Scientist: The target is the archaeal large ribosomal subunit protein uL13: MVTVIDGRNLIHGRLASVVAERIMDGEEIVVLNAEAIVITGVKEQVFADFKAKVDRGDTTKRKGPFYPRRADLLFKRCVRGMIPWTTTSGRDAYRRLHVFVGTPKQFQDCEKERPEEACRKITGKYTTLGAVSKFLGSNVR

The starting design is a 66-residue minibinder: GAEELYEAAKRLLRRVWRGELSAEEAERRVEELARQMYEMARQGEDPREIRGRAEMYKRMVRWILQ

Predicted complex (target, then binder):
């Protein structure tokens, strides 16, 4: 059974925590509209924090993949950072998570969940994961 | 068993999400649950799994409190 979550306007860190716990418990989860996930904080500071991660992964000519720049991959990497991904259970949980920019055709008519834990009124400064992705140089054409 | 501690951690996370605990109290309570999980790991069959869960819950509390 696959849980489909509409990520639009959900809070980045809160959503990642909810998803991490549920995939570790065996749920298979699809997160849609990753570009519209909200990151609270001052936009310029959030951009700088993500840029630092990209720059650390690019110290020499690269060995393996750079830190991701696409919104869907950014969210999935955030969840990876929360789970015990070096264990078999963590890797299996990670495989149960599927993240997308926008809403693929196969999910347009399905019932979608919006986890209450990640639904909060945004009262301060914020940006989106899509804006971060664009800043990092992702070319979503 | 370990499942009971996981359920207690889930309940703690809900309280933290609702803002029912100070940051200090939330961190203290998750550290206590993690300590109980580490002890169970020393005695159990899946020590890496239990320890990984303990570390996960600690990270989650930290993320929510940001």
């Amino acid at each position: 059974m696959v849980t489909v979550i509409d990520g639009r306007n959900l809070i980045h860190g809160r959503l990642a925590s909810v998803v991490a716990e549920r995939i570790m418990d065996g749920e298979e989860i699809v997160v849609l509209n990753a570009e519209a996930i909200v990151i609270t904080g001052v936009k310029e500071q959030v951009f700088a924090d993500f840029k630092a991660k990209v720059d650390r992964g690019d110290t020499t000519k690269r060995k393996g993949p750079f830190y991701p720049r696409r919104a869907d991959l950014l969210f999935k990497r955030c969840v990876r950072g929360m789970i015990p991904w070096t264990t078999t259970s963590g890797r299996d949980a990670y495989r149960r998570l599927h993240v997308f920019v926008g809403t693929p055709k196969q999910f347009q008519d399905c019932e979608k969940e919006r986890p209450e834990e990640a639904c909060r009124k945004i009262t301060g400064k914020y940006t989106t994961l899509g804006a971060v992705s664009k800043f990092l140089g992702s070319n979503v054409r | 068993g370990a499942e009971e501690l996981y359920e207690a951690a889930k309940r703690l996370l809900r309280r933290v999400w609702r803002g029912e605990l100070s940051a200090e109290e939330a961190e203290r309570r998750v550290e206590e649950l993690a300590r109980q999980m580490y002890e169970m790991a020393r005695q159990g069959e899946d020590p890496r799994e239990i320890r990984g869960r303990a570390e996960m819950y600690k990270r989650m509390v930290r993320w929510i409190l940001q």

Where do they meet?

Colleague: Binder helices 1 and 3 lie against the target's helical stretch from H12 to D25. Helix 1 also reaches target E117, while helix 3 meets a helix-and-loop region from G81 to S89. All the structures and binding effects here are computed, not measured. Each trial changes the best design so far, called the reference, and only improvements carry forward.

Scientist: Take K to A at position 10, in helix 1. The lysine rests against target E21 and forms a salt bridge with D25. What happens to binding?

Colleague: It is predicted to suffer. No reliable bound arrangement emerges, but alanine lacks both the reach and the charge to engage that acidic pair, which probably explains the loss.

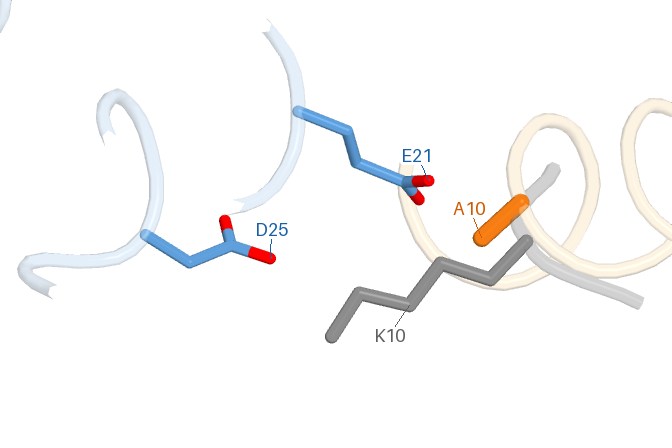
K to A at position 10, with the old side chain gray, the new one orange, and target E21 and D25 blue. Throughout, dashed lines are the polar contacts of just the one model drawn; the discussion ignores those that don't recur across predictions.

Scientist: In helix 3, binder R48 hydrogen-bonds to the backbone of target T86. Does R to M at position 48 bind more tightly than the reference?

Colleague: No, predicted binding is essentially unchanged. Methionine only grazes target T86 and T87, so the hydrogen bond seems dispensable.

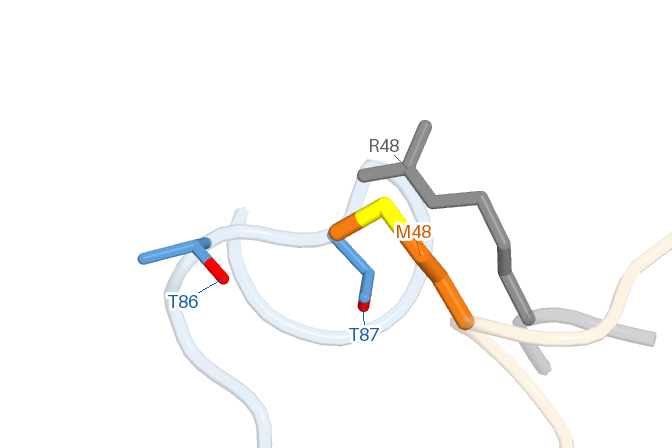
R to M at position 48, beside target T86 and T87.

Scientist: Binder W17, in helix 1, lies against target R14, S17, V18 and E117. True or false: W to K at position 17 boosts affinity.

Colleague: False; computed affinity stays level. Lysine keeps contact with target E117, makes backbone hydrogen bonds with R14 and R120, and forms a salt bridge with E21. These polar contacts may offset the lost ring packing.

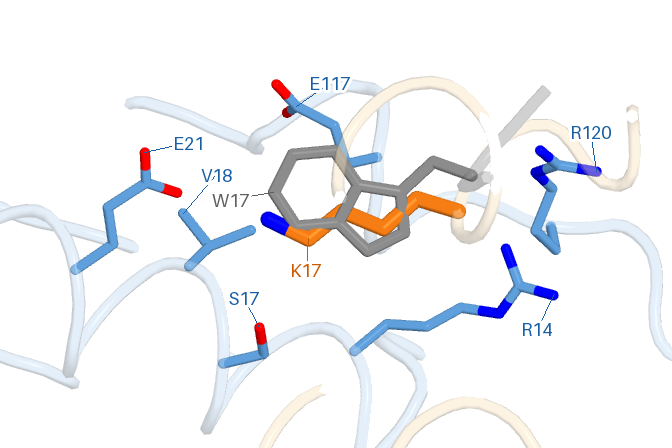
W to K at position 17, among target R14, E21, E117 and R120.

Scientist: Binder M56, in helix 3, nestles against target M24, I83 and P84. Would M to L at position 56 compromise the hold?

Colleague: Yes, the modelled hold weakens, and the variant cannot be placed with confidence. Leucine is also hydrophobic, but its shorter, branched shape may fit this patch less well.

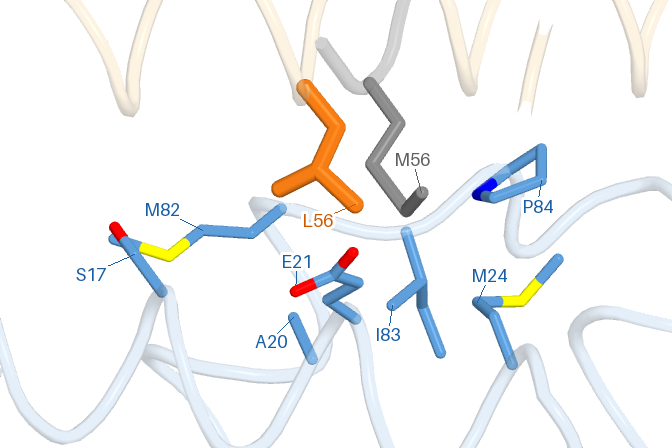
M to L at position 56, near target M24, I83 and P84.

Scientist: Binder R53, in helix 3, touches target M24, hydrogen-bonds to its backbone and forms a salt bridge with D25. Briefly, R to K at position 53 and binding?

Colleague: No appreciable effect is predicted. Lysine merely brushes target M24, so the contacts don't explain the tolerance. Keeping a positive charge near D25 may be enough.

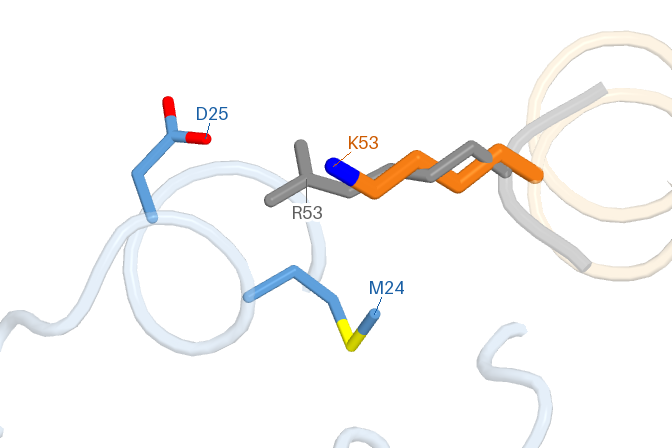
R to K at position 53, beside target M24 and D25.

Scientist: Return to the tryptophan against target R14, S17, V18 and E117. Does W to Y at position 17 give tighter binding than the reference?

Colleague: Yes, far tighter in the prediction, and this becomes the reference. Tyrosine sits against target R14, V18 and E117, with a backbone hydrogen bond to R14 and another bond to the backbone of V18. Binder I64 also gains contact with target S17. The smaller ring probably seats better, combining packing with hydrogen bonding.

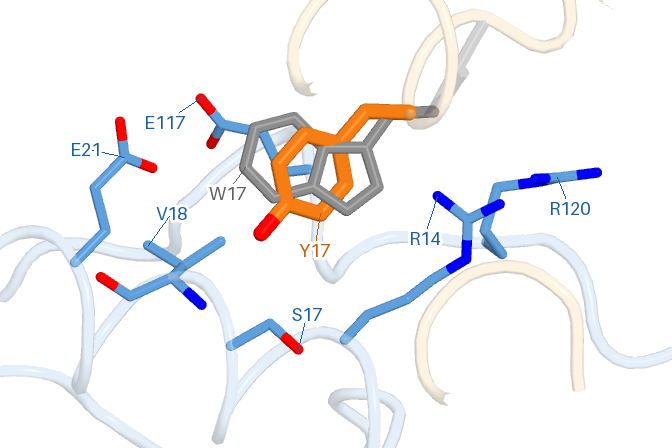
W to Y at position 17, among target R14, S17, V18 and E117.

Scientist: True or false: Y to V at position 17, replacing that ring against target R14, V18 and E117, raises affinity.

Colleague: False; predicted affinity falls sharply, with no dependable bound structure. Valine is probably too short to span the site, and its side chain cannot form hydrogen bonds.

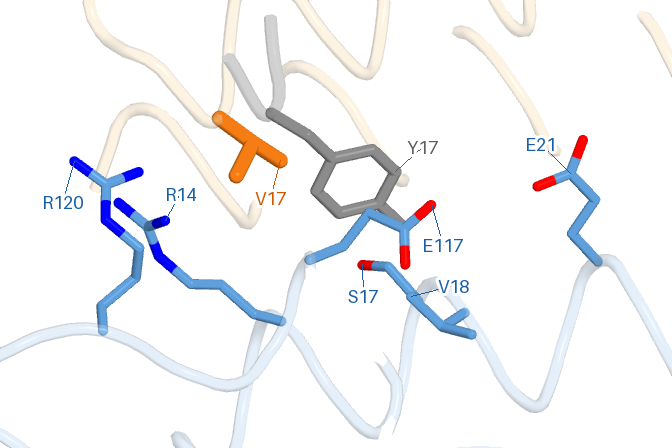
Y to V at position 17, near target R14, V18 and E117.

Scientist: Would M to Q at position 56 loosen the hold? The methionine still contacts target M24, I83 and P84.

Colleague: Yes, it is expected to loosen greatly. Glutamine touches target M82 and P84 and bonds to the M82 backbone, while binder R59 loses its own bond to that backbone. A polar amide seems a poor substitute for hydrophobic contact with target M24 and I83.

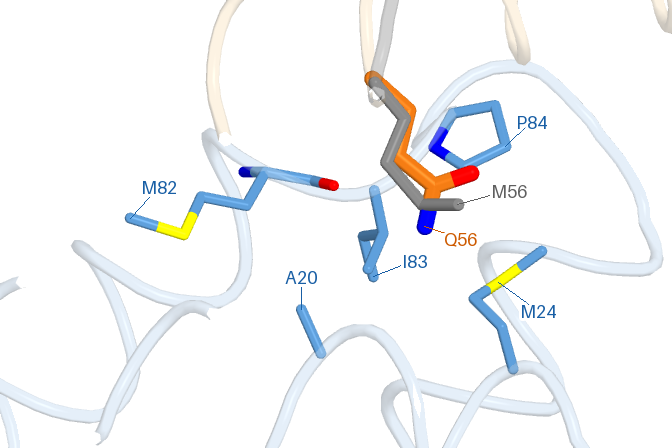
M to Q at position 56, beside target M24, M82, I83 and P84.

Scientist: In this reference, binder R48 only skims target T87. What does R to K at position 48 do to binding?

Colleague: Essentially nothing, by the prediction. Lysine lies against target T86 and T87 and bonds to the T86 backbone, again suggesting that these contacts add little.

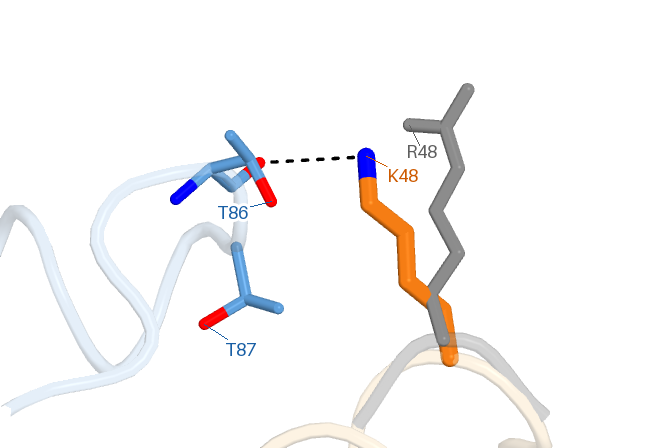
R to K at position 48, next to target T86 and T87.

Scientist: Binder M60, in helix 3, sits on target S17, A20 and E21. Does M to F at position 60 bind more tightly than the reference?

Colleague: No; modelled binding is weaker. Phenylalanine keeps those partners and adds target M82, and binder Y17 gains a hydrogen bond to target S17. However, binder M56 loses target I83, and binder I64 loses target S17. The bulky ring may disturb its neighbours' fit.

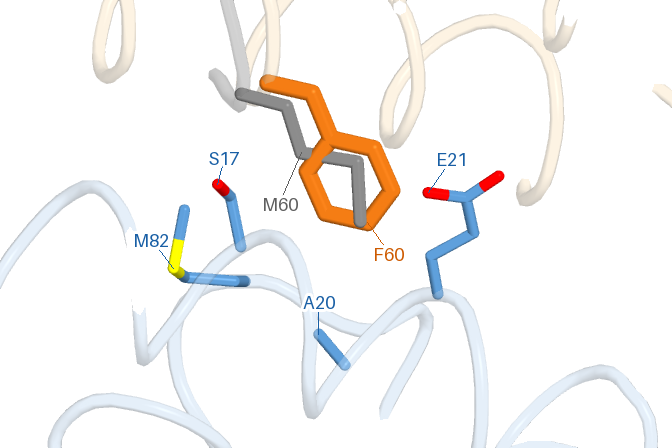
M to F at position 60, among target S17, A20, E21 and M82.

Scientist: Binder I64, near the end of helix 3, touches target S17. True or false: I to L at position 64 boosts affinity.

Colleague: False; computed affinity goes down. Leucine meets target R14 instead. The two side chains are the same size, so the position of the branch probably matters.

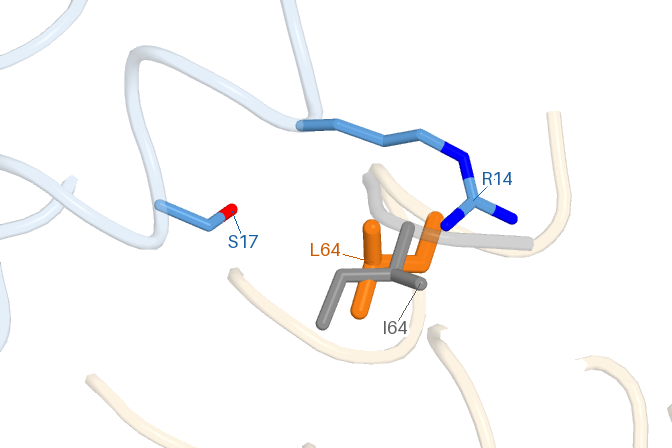
I to L at position 64, beside target R14 and S17.

Scientist: Binder G52, in helix 3, hardly reaches target P84. Would G to M at position 52 compromise the hold?

Colleague: Yes, a weaker hold is predicted. Methionine contacts target P84 and T87, but binder M56 loses its packing against P84, as does binder R53 against target M24. Glycine may leave room that these neighbours need.

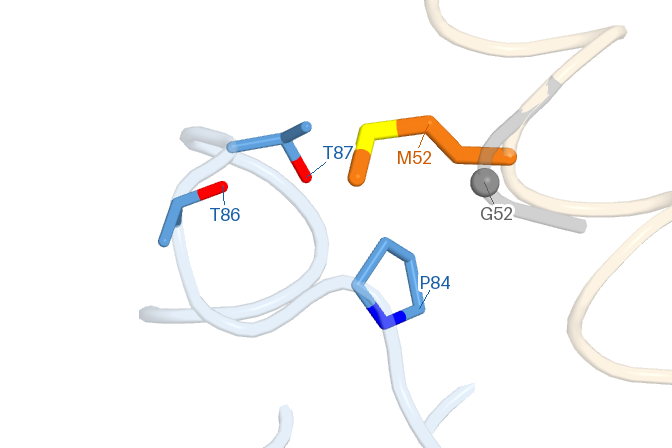
G to M at position 52, near target P84, T86 and T87.

Scientist: Now Y replaces the methionine against target M24, I83 and P84. Briefly, M to Y at position 56 and binding?

Colleague: It is predicted to be badly impaired. Tyrosine keeps all three partners and adds target M82, and binder Y17 and R59 each gain a hydrogen bond. Yet Y17 loses its backbone bond with target R14, while binder M60 and I64 lose target A20 and S17, respectively. Accommodating the rigid ring seems to upset the wider interface.

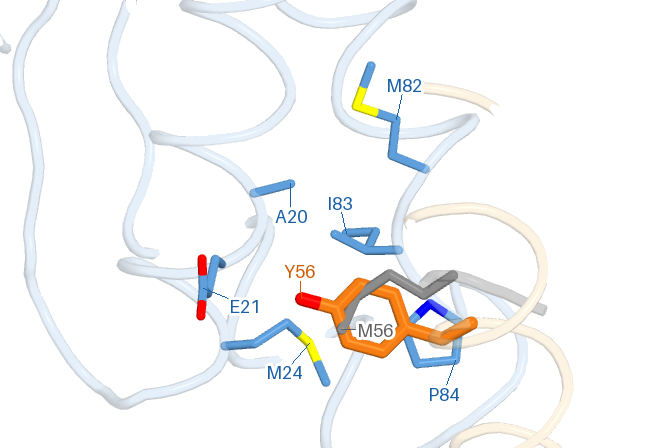
M to Y at position 56, among target M24, M82, I83 and P84.

Scientist: Binder W63, in helix 3, covers target H12, G13, C78 and M82. Does W to R at position 63 bind more tightly than the reference?

Colleague: Yes, predicted binding tightens, so the new reference carries Y17 and R63. Arginine keeps target G13 and M82, and binder M60 now reaches M82 too. A slimmer, flexible side chain may let the helix settle better there.

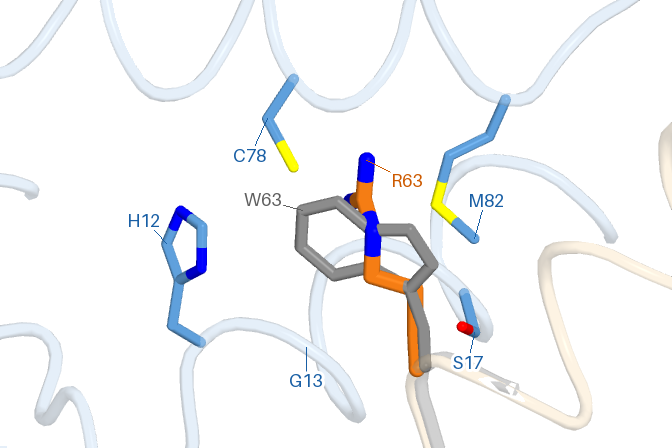
W to R at position 63, beside target H12, G13, C78 and M82.

Scientist: Here binder R48 bonds to the backbone of target T86. True or false: R to Q at position 48 increases affinity.

Colleague: False; modelled affinity stays about level. Glutamine makes only glancing contact with target T87, consistent with this position contributing little.

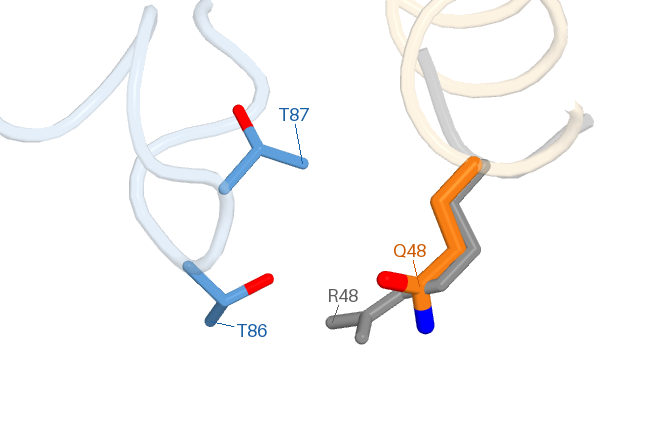
R to Q at position 48, near target T86 and T87.

Scientist: Binder M60 now touches target S17, A20, E21 and M82. Would M to I at position 60 compromise the hold?

Colleague: Unlikely; the hold is expected to tighten, and I60 joins the reference. Isoleucine keeps only target S17 and M82. Binder L13 gains contact with target E21, while binder Y17 shifts its packing from target R14 to S17 and hydrogen-bonds to E21. Binder I64 loses target S17. The compact side chain may help helix 1 engage, outweighing the lost contacts.

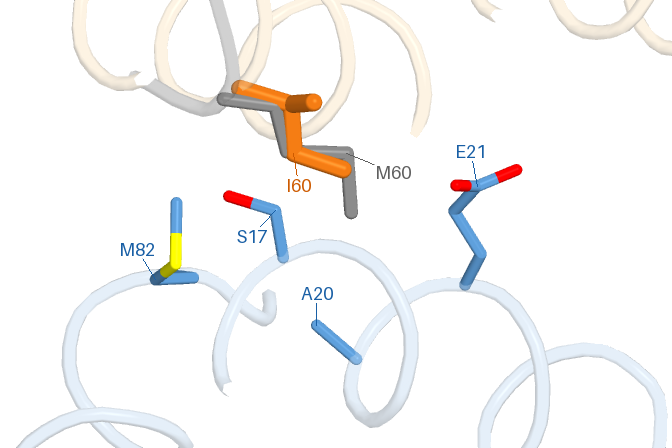
M to I at position 60, among target S17, A20, E21 and M82.

Scientist: Binder E49, in helix 3, hydrogen-bonds to target S89. How does E to H at position 49 affect binding?

Colleague: The prediction is a severe loss, with no trustworthy placement of the binder. Histidine probably cannot reproduce the reach and charge with which glutamate accepts a bond from the serine.

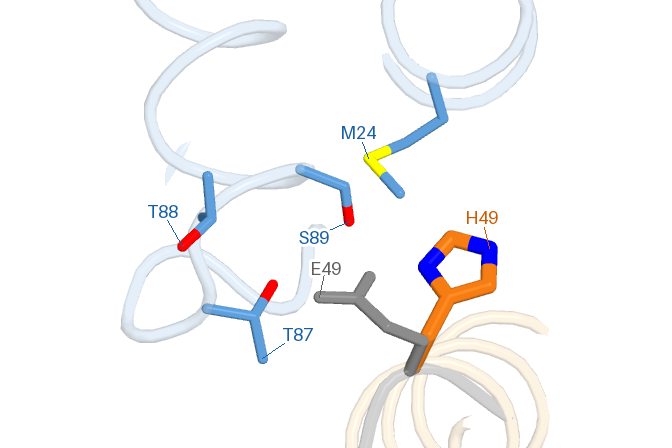
E to H at position 49, with the variant overlaid on the reference's pose, near target T87, T88 and S89.

Scientist: Binder L13, in helix 1, leans on target E21. Does L to K at position 13 bind more tightly than the reference?

Colleague: No; computed binding is far weaker. Lysine keeps the contact and forms a salt bridge with target E21, but binder R14 loses its own bridge there. Binder Y17 also loses its backbone bond with target R14 and its packing against target S17. The added charge seems to compete for a partner already taken.

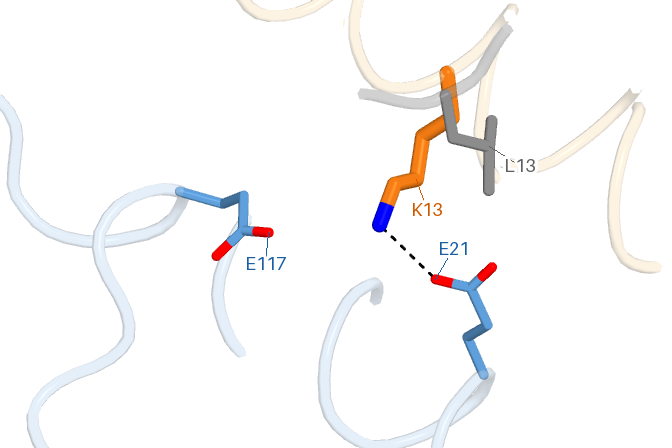
L to K at position 13, beside target E21 and E117.

Scientist: Binder R53 still touches target M24, bonds to its backbone and pairs with D25. True or false: R to L at position 53 boosts affinity.

Colleague: False; predicted affinity drops steeply. Leucine only grazes target M24 and P84. Binder M56 trades target A20 for P84, binder R14 loses its bridge to target E117, and binder Y17 its bond to target E21. Since lysine is tolerated in the starting design, losing the positive charge is the likely cause.

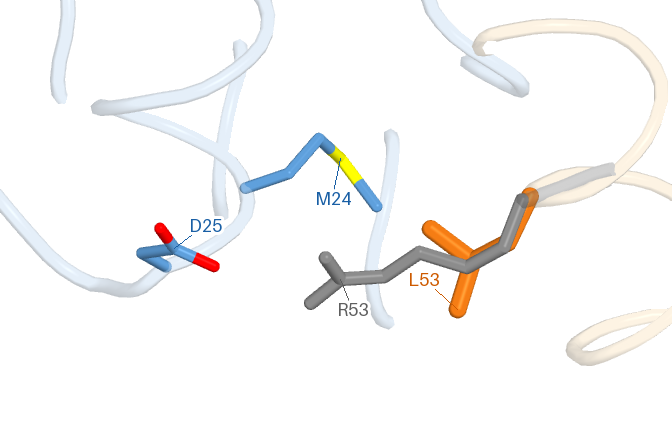
R to L at position 53, next to target M24 and D25.

Scientist: Which design is best overall?

Colleague: The one combining W to Y at position 17, M to I at position 60 and W to R at position 63. It is predicted to bind far better than the start, with a confidently modelled interface. Its sequence is: GAEELYEAAKRLLRRVYRGELSAEEAERRVEELARQMYEMARQGEDPREIRGRAEMYKRIVRRILQ

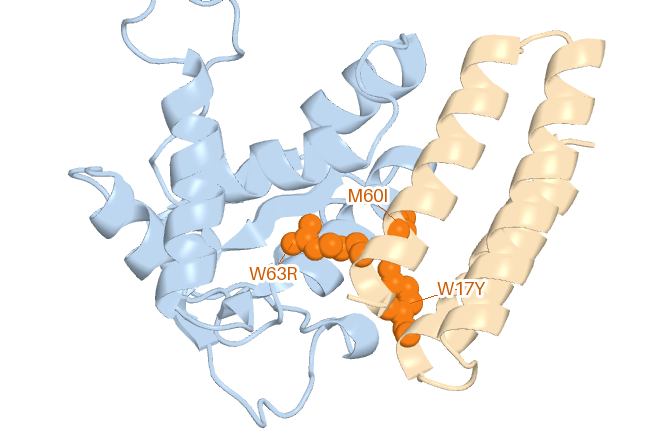
The whole final complex, with the target pale blue, the binder pale orange, and side chains that differ from the start as orange spheres.

Scientist: So what does this target want from a binder?

Colleague: The predictions favor positive charges facing its acidic residues: binder K10 and R53 at target D25, and binder R14 at target E21 and E117. Binder position 13 does better with leucine than with another positive charge. At position 17 they favor tyrosine, which both packs and hydrogen-bonds along the target helix, over tryptophan, lysine or valine.

On binder helix 3, they favor flexible, hydrophobic M56 against target M24 and I83, compact I60 against target S17 and M82, and isoleucine over leucine at 64. Polar residues flank this packing: binder E49 bonds to target S89, binder R59 to the backbone of target M82, and binder R63 to target H12. Position 48 tolerates every substitution tried.

They argue against stripping the charge from binder positions 10, 49 or 53, replacing methionine at 56, or adding bulk at 52 or 60. A side chain that gains contacts of its own can still lower predicted affinity when its neighbours lose theirs.